# Side-chain changes in a minibinder against a minor tail protein

An arginine stood out among the threonines and serines of the site, a surface of a minor tail protein built mostly from β-strands. The starting design, a 74-residue minibinder, met this surface chiefly through its first and third strands.

Target sequence: MIVTGMFIAEAAETVNKKIYVRGGILDTWGVHPSTMTGQFELVMLLQASVADDGRDWNLRTEVVGPDGEVLSSTDETISSLVGDGENRGVHRTMTVKFPAPGRYVFIATVDGTTAAVPLTVHIDPSVSP

Starting binder sequence: GILTASGTVEKKKYIVEVDKDKFPKGADVQITNLYFDFPTEELIVEVEVRHKGEIKEYEYLLPVNDDTKFKISQ

Structure prediction before any mutation:
């Protein structure tokens, strides 16, 4: 299993093996100054080989702040079902508490391959807290 | 078998284990989402179970107080 791309969206869902994305691709995110939190979707593009059929694979996600600090991480074991095809995708809800406005980097690692995308976070008092 | 997810949020470490053996035999069990809800301080785990041509979705709300290990079964 390899990751070939990733982007950030406002929403994503899988219905009948198809991913539906709303409000992508994002470059910026506004946070309310009272919470400094965001919730959005990472959408990851994957490619499987025949060697992946019935084999588990690892997904790691990381959020890196402007100073290079890792703010959060996850490690998941994901099953590759037989007959799911070569073109695959996953999406994950991200909830982040941003210590400051600035440039954040979201990193997905799928086994030995990595995708990374930046998100510029700014304070916006007009958004919901 | 056991599906495992682990991570760190707000400097708190957690481990989530899904026991596939607690689900119907021959079912395909997958974690489809894992995230932290800051207002409730809960870890949200979404699980999809495929069995006999049916798909069932489960959501687990796991309070992340002092507990750092969570076991999920059907």
């Amino acid at each position: 299993m390899i990751v070939t791309g990733m982007f950030i969206a406002e929403a994503a869902e899988t219905v009948n093996k198809k991913i539906y994305v709303r409000g992508g691709i994002l470059d910026t995110w506004g946070v309310h100054p009272s919470t400094m939190t965001g919730q959005f979707e990472l959408v990851m593009l994957l490619q499987a080989s025949v060697a992946d059929d019935g084999r588990d694979w690892n997904l790691r996600t990381e959020v890196v702040g402007p100073d290079g600090e890792v703010l959060s991480s996850t490690d998941e074991t994901i099953s590759s079902l037989v007959g799911d095809g070569e073109n695959r995708g996953v999406h994950r809800t991200m909830t982040v508490k941003f210590p400051a406005p600035g440039r954040y980097v979201f990193i997905a690692t799928v086994d030995g391959t990595t995708a990374a995308v930046p998100l510029t976070v700014h304070i916006d008092p007009s958004v919901s807290p | 078998g056991i599906l495992t997810a682990s991570g760190t949020v707000e400097k708190k470490k957690y481990i989530v284990e899904v026991d596939k053996d607690k689900f119907p035999k021959g079912a395909d069990v997958q974690i489809t989402n894992l995230y932290f809800d800051f207002p409730t301080e809960e870890l949200i785990v979404e699980v999809e179970v495929r069995h006999k041509g049916e798909i069932k979705e489960y959501e687990y709300l796991l309070p992340v107080n002092d507990d750092t290990k969570f076991k999920i079964s059907q």

The binder's first strand paired backbone to backbone with the target's Ser73, Asp75 and Thr77, while its third ran along the target's Arg92, Thr93 and Thr95. Each round made one change to the binder and compared it with the working design, the best obtained up to then. All structures and effects came from a predictive model, and real binding may differ.

## 1. Phe36Ser

Phe36Ser was predicted to weaken binding greatly. In the binder's third strand, Phe36 had formed a backbone hydrogen bond with the target's Thr95; with serine, no reliable complex emerged. Serine can make the same backbone bond, so the ring may have been needed to hold the strand in position.

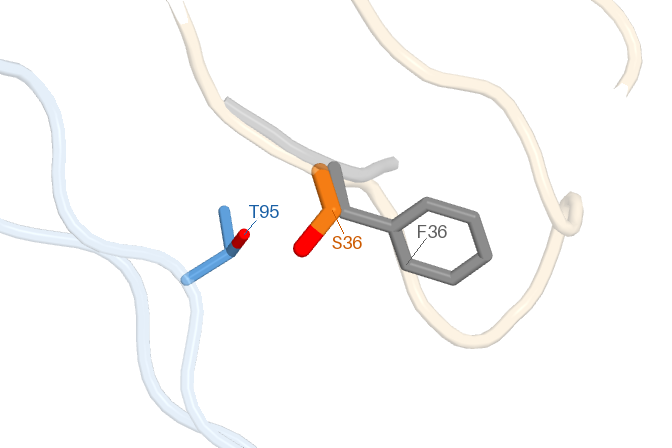
Phe36Ser laid onto the earlier pose near the target's Thr95, with the old side chain gray, the new one orange and target residues blue. Each close-up shows one of several predicted models, with close polar atoms joined by dashes; the text counts only contacts that most of the models share.

## 2. Phe38Leu

With Phe38Leu, the modelled interaction got much weaker. From a binder loop, the phenylalanine had rested against the target's Thr37, Thr95, Val96 and Lys97, whereas leucine reached only the threonines. The smaller side chain apparently could not cover the patch, and a new salt bridge from the binder's Arg50 to the target's Asp84 did not compensate.

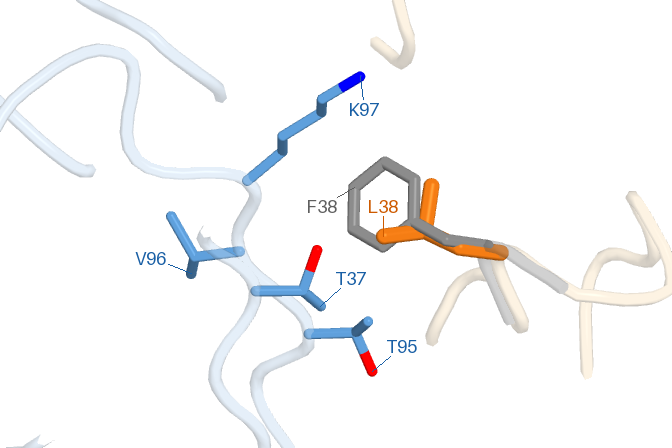
Phe38Leu with the target's Thr37, Thr95, Val96 and Lys97.

## 3. Thr32Trp

Thr32Trp brought a large drop in predicted binding. The backbone of this third-strand residue had been hydrogen-bonded to the target's Arg92, but the variant could not be placed with confidence. A bulky indole probably did not fit where the two chains ran so close.

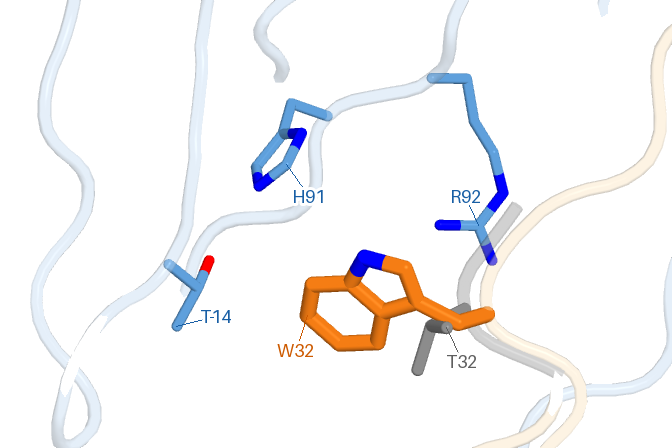
Thr32Trp laid onto the earlier pose beside the target's Thr14, His91 and Arg92.

## 4. Asn33Glu

Asn33Glu was also expected to weaken binding sharply. Asn33, in the third strand, had lain against the target's Arg92 and Thr93, hydrogen-bonding to both the backbone and side chain of the latter. Glutamate left the binding geometry uncertain. Although its charge might seem suited to a nearby arginine, it is longer and lacks the amide's hydrogen-bond donor, which may have mattered more.

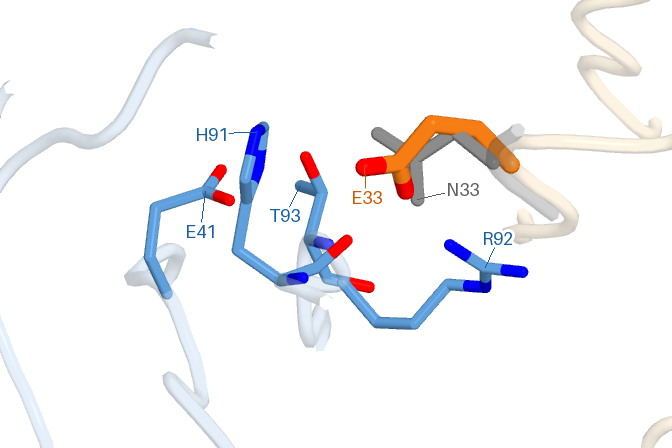
Asn33Glu laid onto the earlier pose among the target's Glu41, His91, Arg92 and Thr93.

## 5. Leu3Gly

The modelled interaction became far weaker with Leu3Gly. Leu3, in the first strand, had only grazed the target's Thr77 and Ser79, yet the variant had no dependable pose. Such light contact hardly explained the loss; flexible glycine may have loosened a strand that had to pair with the target.

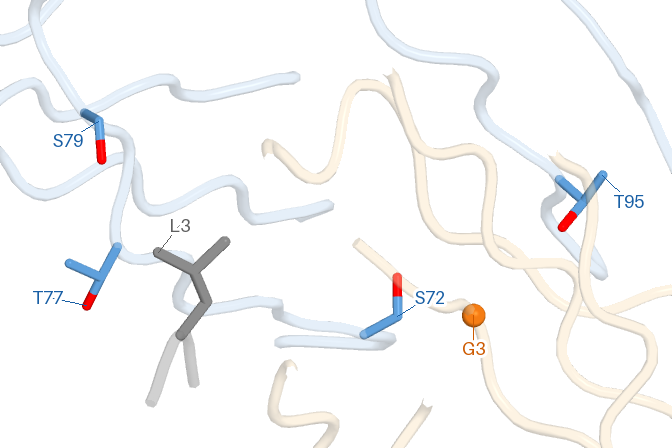
Leu3Gly laid onto the earlier pose with the target's Ser72, Thr77, Ser79 and Thr95.

## 6. Val9Lys

Val9Lys was predicted to weaken binding substantially. Valine had brushed the target's Ser72 from the first strand, and lysine made no lasting contact. The difference in contacts was too small to account for the result, although β-branched valine generally supports a strand better than lysine.

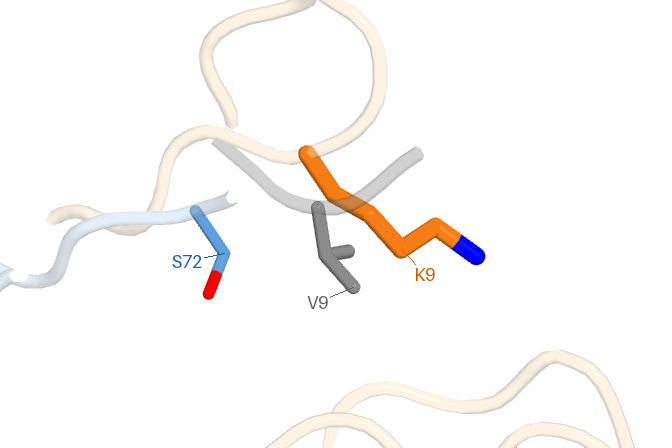
Val9Lys near the target's Ser72.

## 7. Tyr35Leu

Predicted binding fell steeply with Tyr35Leu. The third-strand tyrosine had packed against the target's Thr93, and its replacement gave no trustworthy arrangement of the chains. Hydrophobicity alone seemed insufficient here, perhaps because a flat ring covers a threonine surface better.

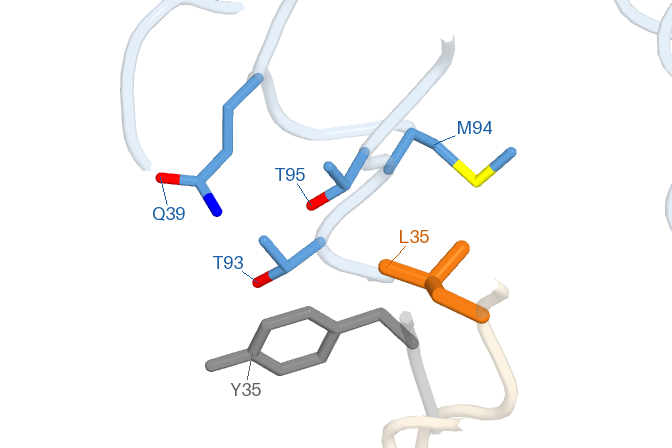
Tyr35Leu with the target's Gln39, Thr93, Met94 and Thr95.

## 8. Asn33Thr

Asn33Thr made the modelled interaction much weaker. No convincing complex remained to preserve the asparagine's contacts with the target's Arg92 and Thr93. Since neither a longer acid nor a shorter alcohol could substitute, the position probably depended on the particular reach and hydrogen-bonding pattern of the amide.

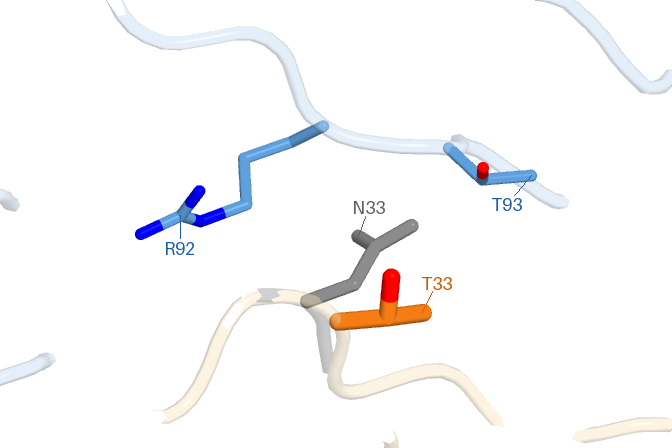
Asn33Thr beside the target's Arg92 and Thr93.

## 9. Ala5Phe

Ala5Phe was predicted to weaken binding considerably. The first-strand alanine had packed against the target's Glu76. Phenylalanine kept that contact and reached the target's Thr74, but the binder's Leu34 lost its own contact with Thr74. The ring thus seemed to crowd out existing packing.

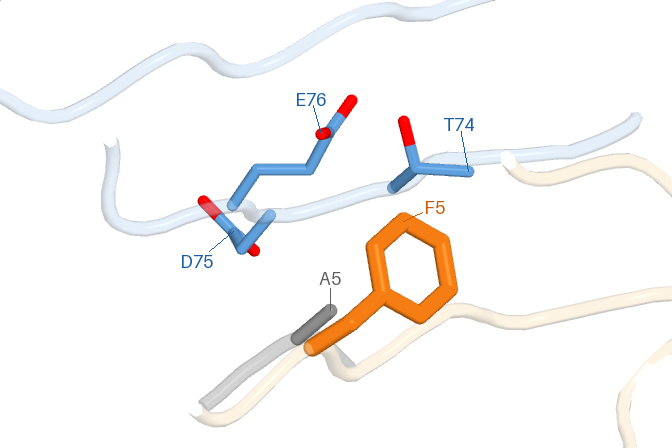
Ala5Phe against the target's Thr74, Asp75 and Glu76.

## 10. Thr32Ser

Thr32Ser was predicted to strengthen binding, and the variant became the working design. Serine kept the backbone hydrogen bond to the target's Arg92, while the binder's Tyr35 now packed against the target's Thr95 as well as Thr93. Removing a methyl group may have let the third strand settle more closely, consistent with the poor showing of tryptophan here.

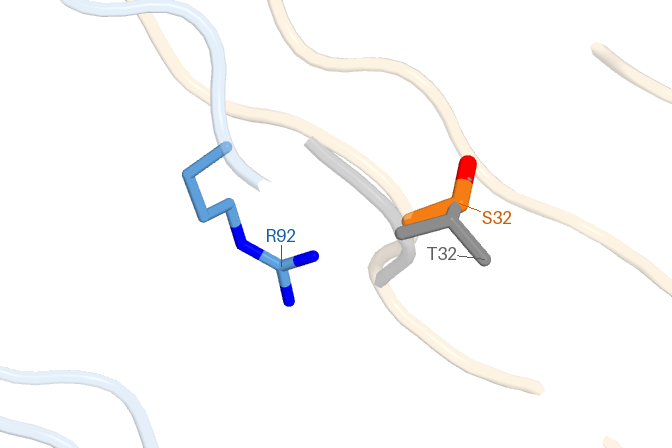
Thr32Ser beside the target's Arg92.

## 11. Lys22Ile

Lys22Ile weakened the modelled interaction relative to the new working design. Neither side chain in this loop position touched the target consistently. Elsewhere, the binder's Glu10, Lys11 and Arg50 gained salt bridges to the target's Lys97, Glu69 and Asp84, respectively, while the binder's Lys20 lost a hydrogen bond to the target's Ser79. These shifts offered no clear explanation.

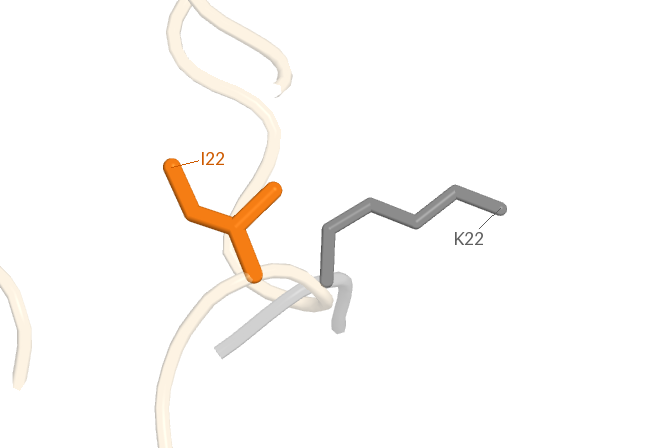
Lys22Ile, with no target residue near enough to be drawn.

## 12. Glu10Ile

A large loss of predicted binding followed Glu10Ile. Glu10, in a binder loop, had made only glancing contact with the target's Leu71 and Lys97, yet the isoleucine variant could not be positioned reliably. A negative charge near the lysine may have been worth more than a hydrophobic partner for the leucine.

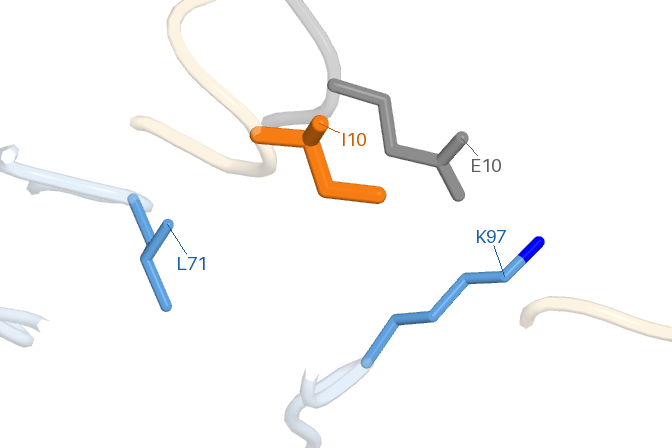
Glu10Ile laid onto the earlier pose near the target's Leu71 and Lys97.

## 13. Tyr35Thr

Tyr35Thr was expected to weaken binding severely. Tyrosine spanned the target's Thr93 and Thr95 in the working design, whereas threonine yielded no well-defined complex. Threonine suits a strand and retains a hydroxyl, but it was presumably too short to cover both residues.

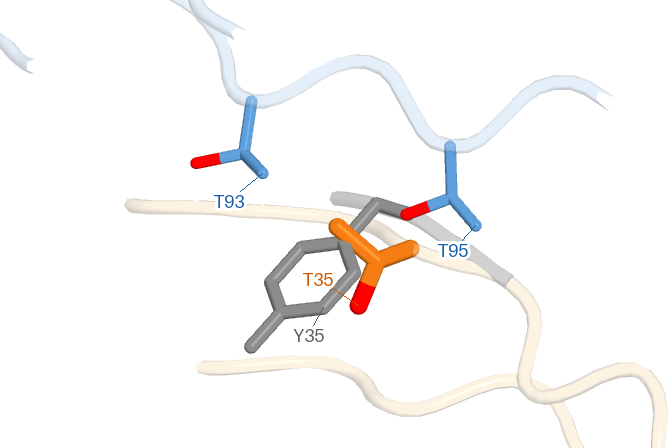
Tyr35Thr with the target's Thr93 and Thr95.

## 14. Glu10Arg

With Glu10Arg, the modelled interaction was far weaker. The change put a positive charge where glutamate had approached the target's Leu71 and Lys97, and the pose became uncertain. Repulsion from the lysine was plausible, but the similar result with isoleucine pointed to loss of the acid as the common cause.

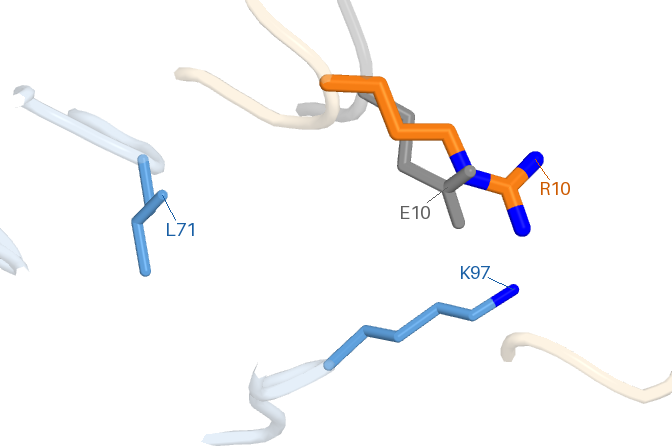
Glu10Arg laid onto the earlier pose near the target's Leu71 and Lys97.

## 15. Tyr35Asn

Tyr35Asn reduced predicted binding markedly. The packing against the target's Thr93 and Thr95 again gave way to an unreliable pose. Leucine, threonine and asparagine differ in polarity but all lack a ring, which suggested that the broad aromatic face was what counted.

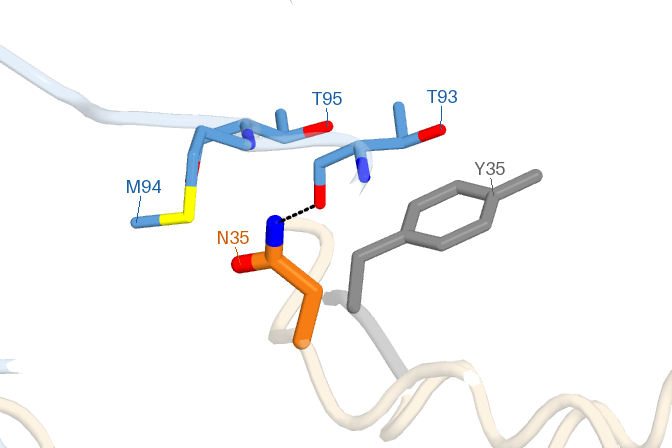
Tyr35Asn with the target's Thr93, Met94 and Thr95.

## 16. Gly7Leu

The modelled interaction got stronger with Gly7Leu, which was carried forward. The first-strand glycine had scarcely reached the target's Ser73 and Thr74, whereas leucine packed against Thr74, probably filling vacant space and steadying the strand. The binder's Thr8 gained a backbone hydrogen bond to the target's Ser72, and its Lys11 and Arg50 formed salt bridges with the target's Glu69 and Asp84. The bond from the binder's Lys20 to the target's Ser79 was lost.

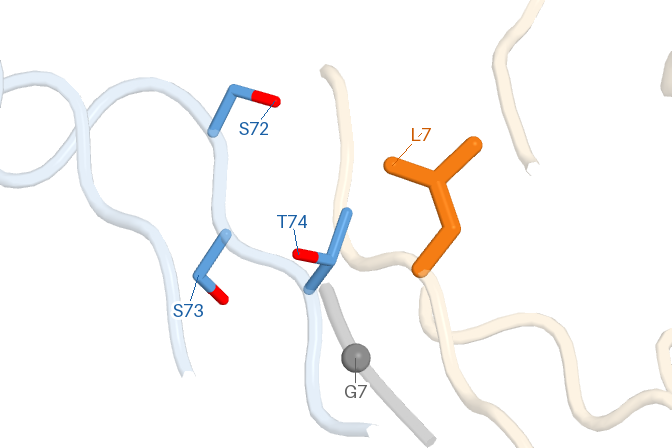
Gly7Leu beside the target's Ser72, Ser73 and Thr74.

## The resulting design and the preferences of the site

The best design combined Thr32Ser and Gly7Leu. It had a confidently modelled interface and was predicted to bind more strongly than the starting design.

Final binder sequence: GILTASLTVEKKKYIVEVDKDKFPKGADVQISNLYFDFPTEELIVEVEVRHKGEIKEYEYLLPVNDDTKFKISQ

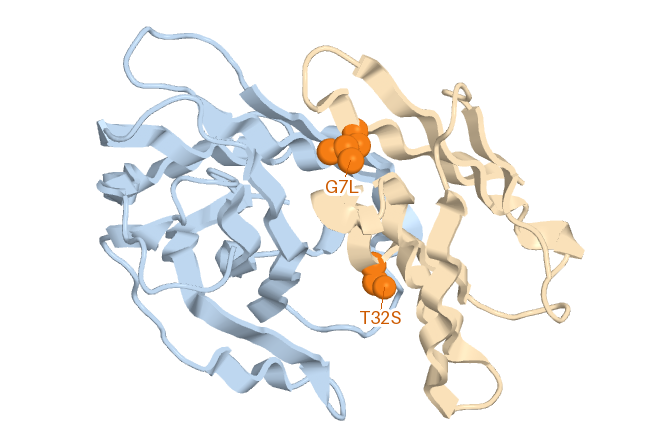
The final complex, with the target pale blue, the binder pale orange and the changed side chains, Leu7 and Ser32, as orange spheres.

The predictions favored a binder anchored by two strands. In the first, Ser6 and Thr8 paired with the target's Asp75 and Ser73. Position 5 was better left small, while leucine at position 7 suited the target's Thr74. Leu3 and Val9 were worth keeping despite their light contacts.

In the binder's third strand, the predictions favored a small serine at position 32 beside the target's Arg92, asparagine at 33 to hydrogen-bond with the target's Thr93, and tyrosine at 35 across Thr93 and Thr95. Phenylalanine was preferred at 36, possibly for structural support, and at 38, where it covered the target's Thr37, Thr95, Val96 and Lys97. Binder position 10 favored glutamate, which formed a salt bridge with the target's Lys97 in the final model.

The changes to avoid, on these predictions, were bulky rings at binder positions 5 and 32, glycine in place of Leu3, and loss of the aromatic side chains, the Asn33 amide or the Glu10 charge. Added salt bridges were a poor guide on their own, since they appeared in variants with both stronger and weaker predicted binding.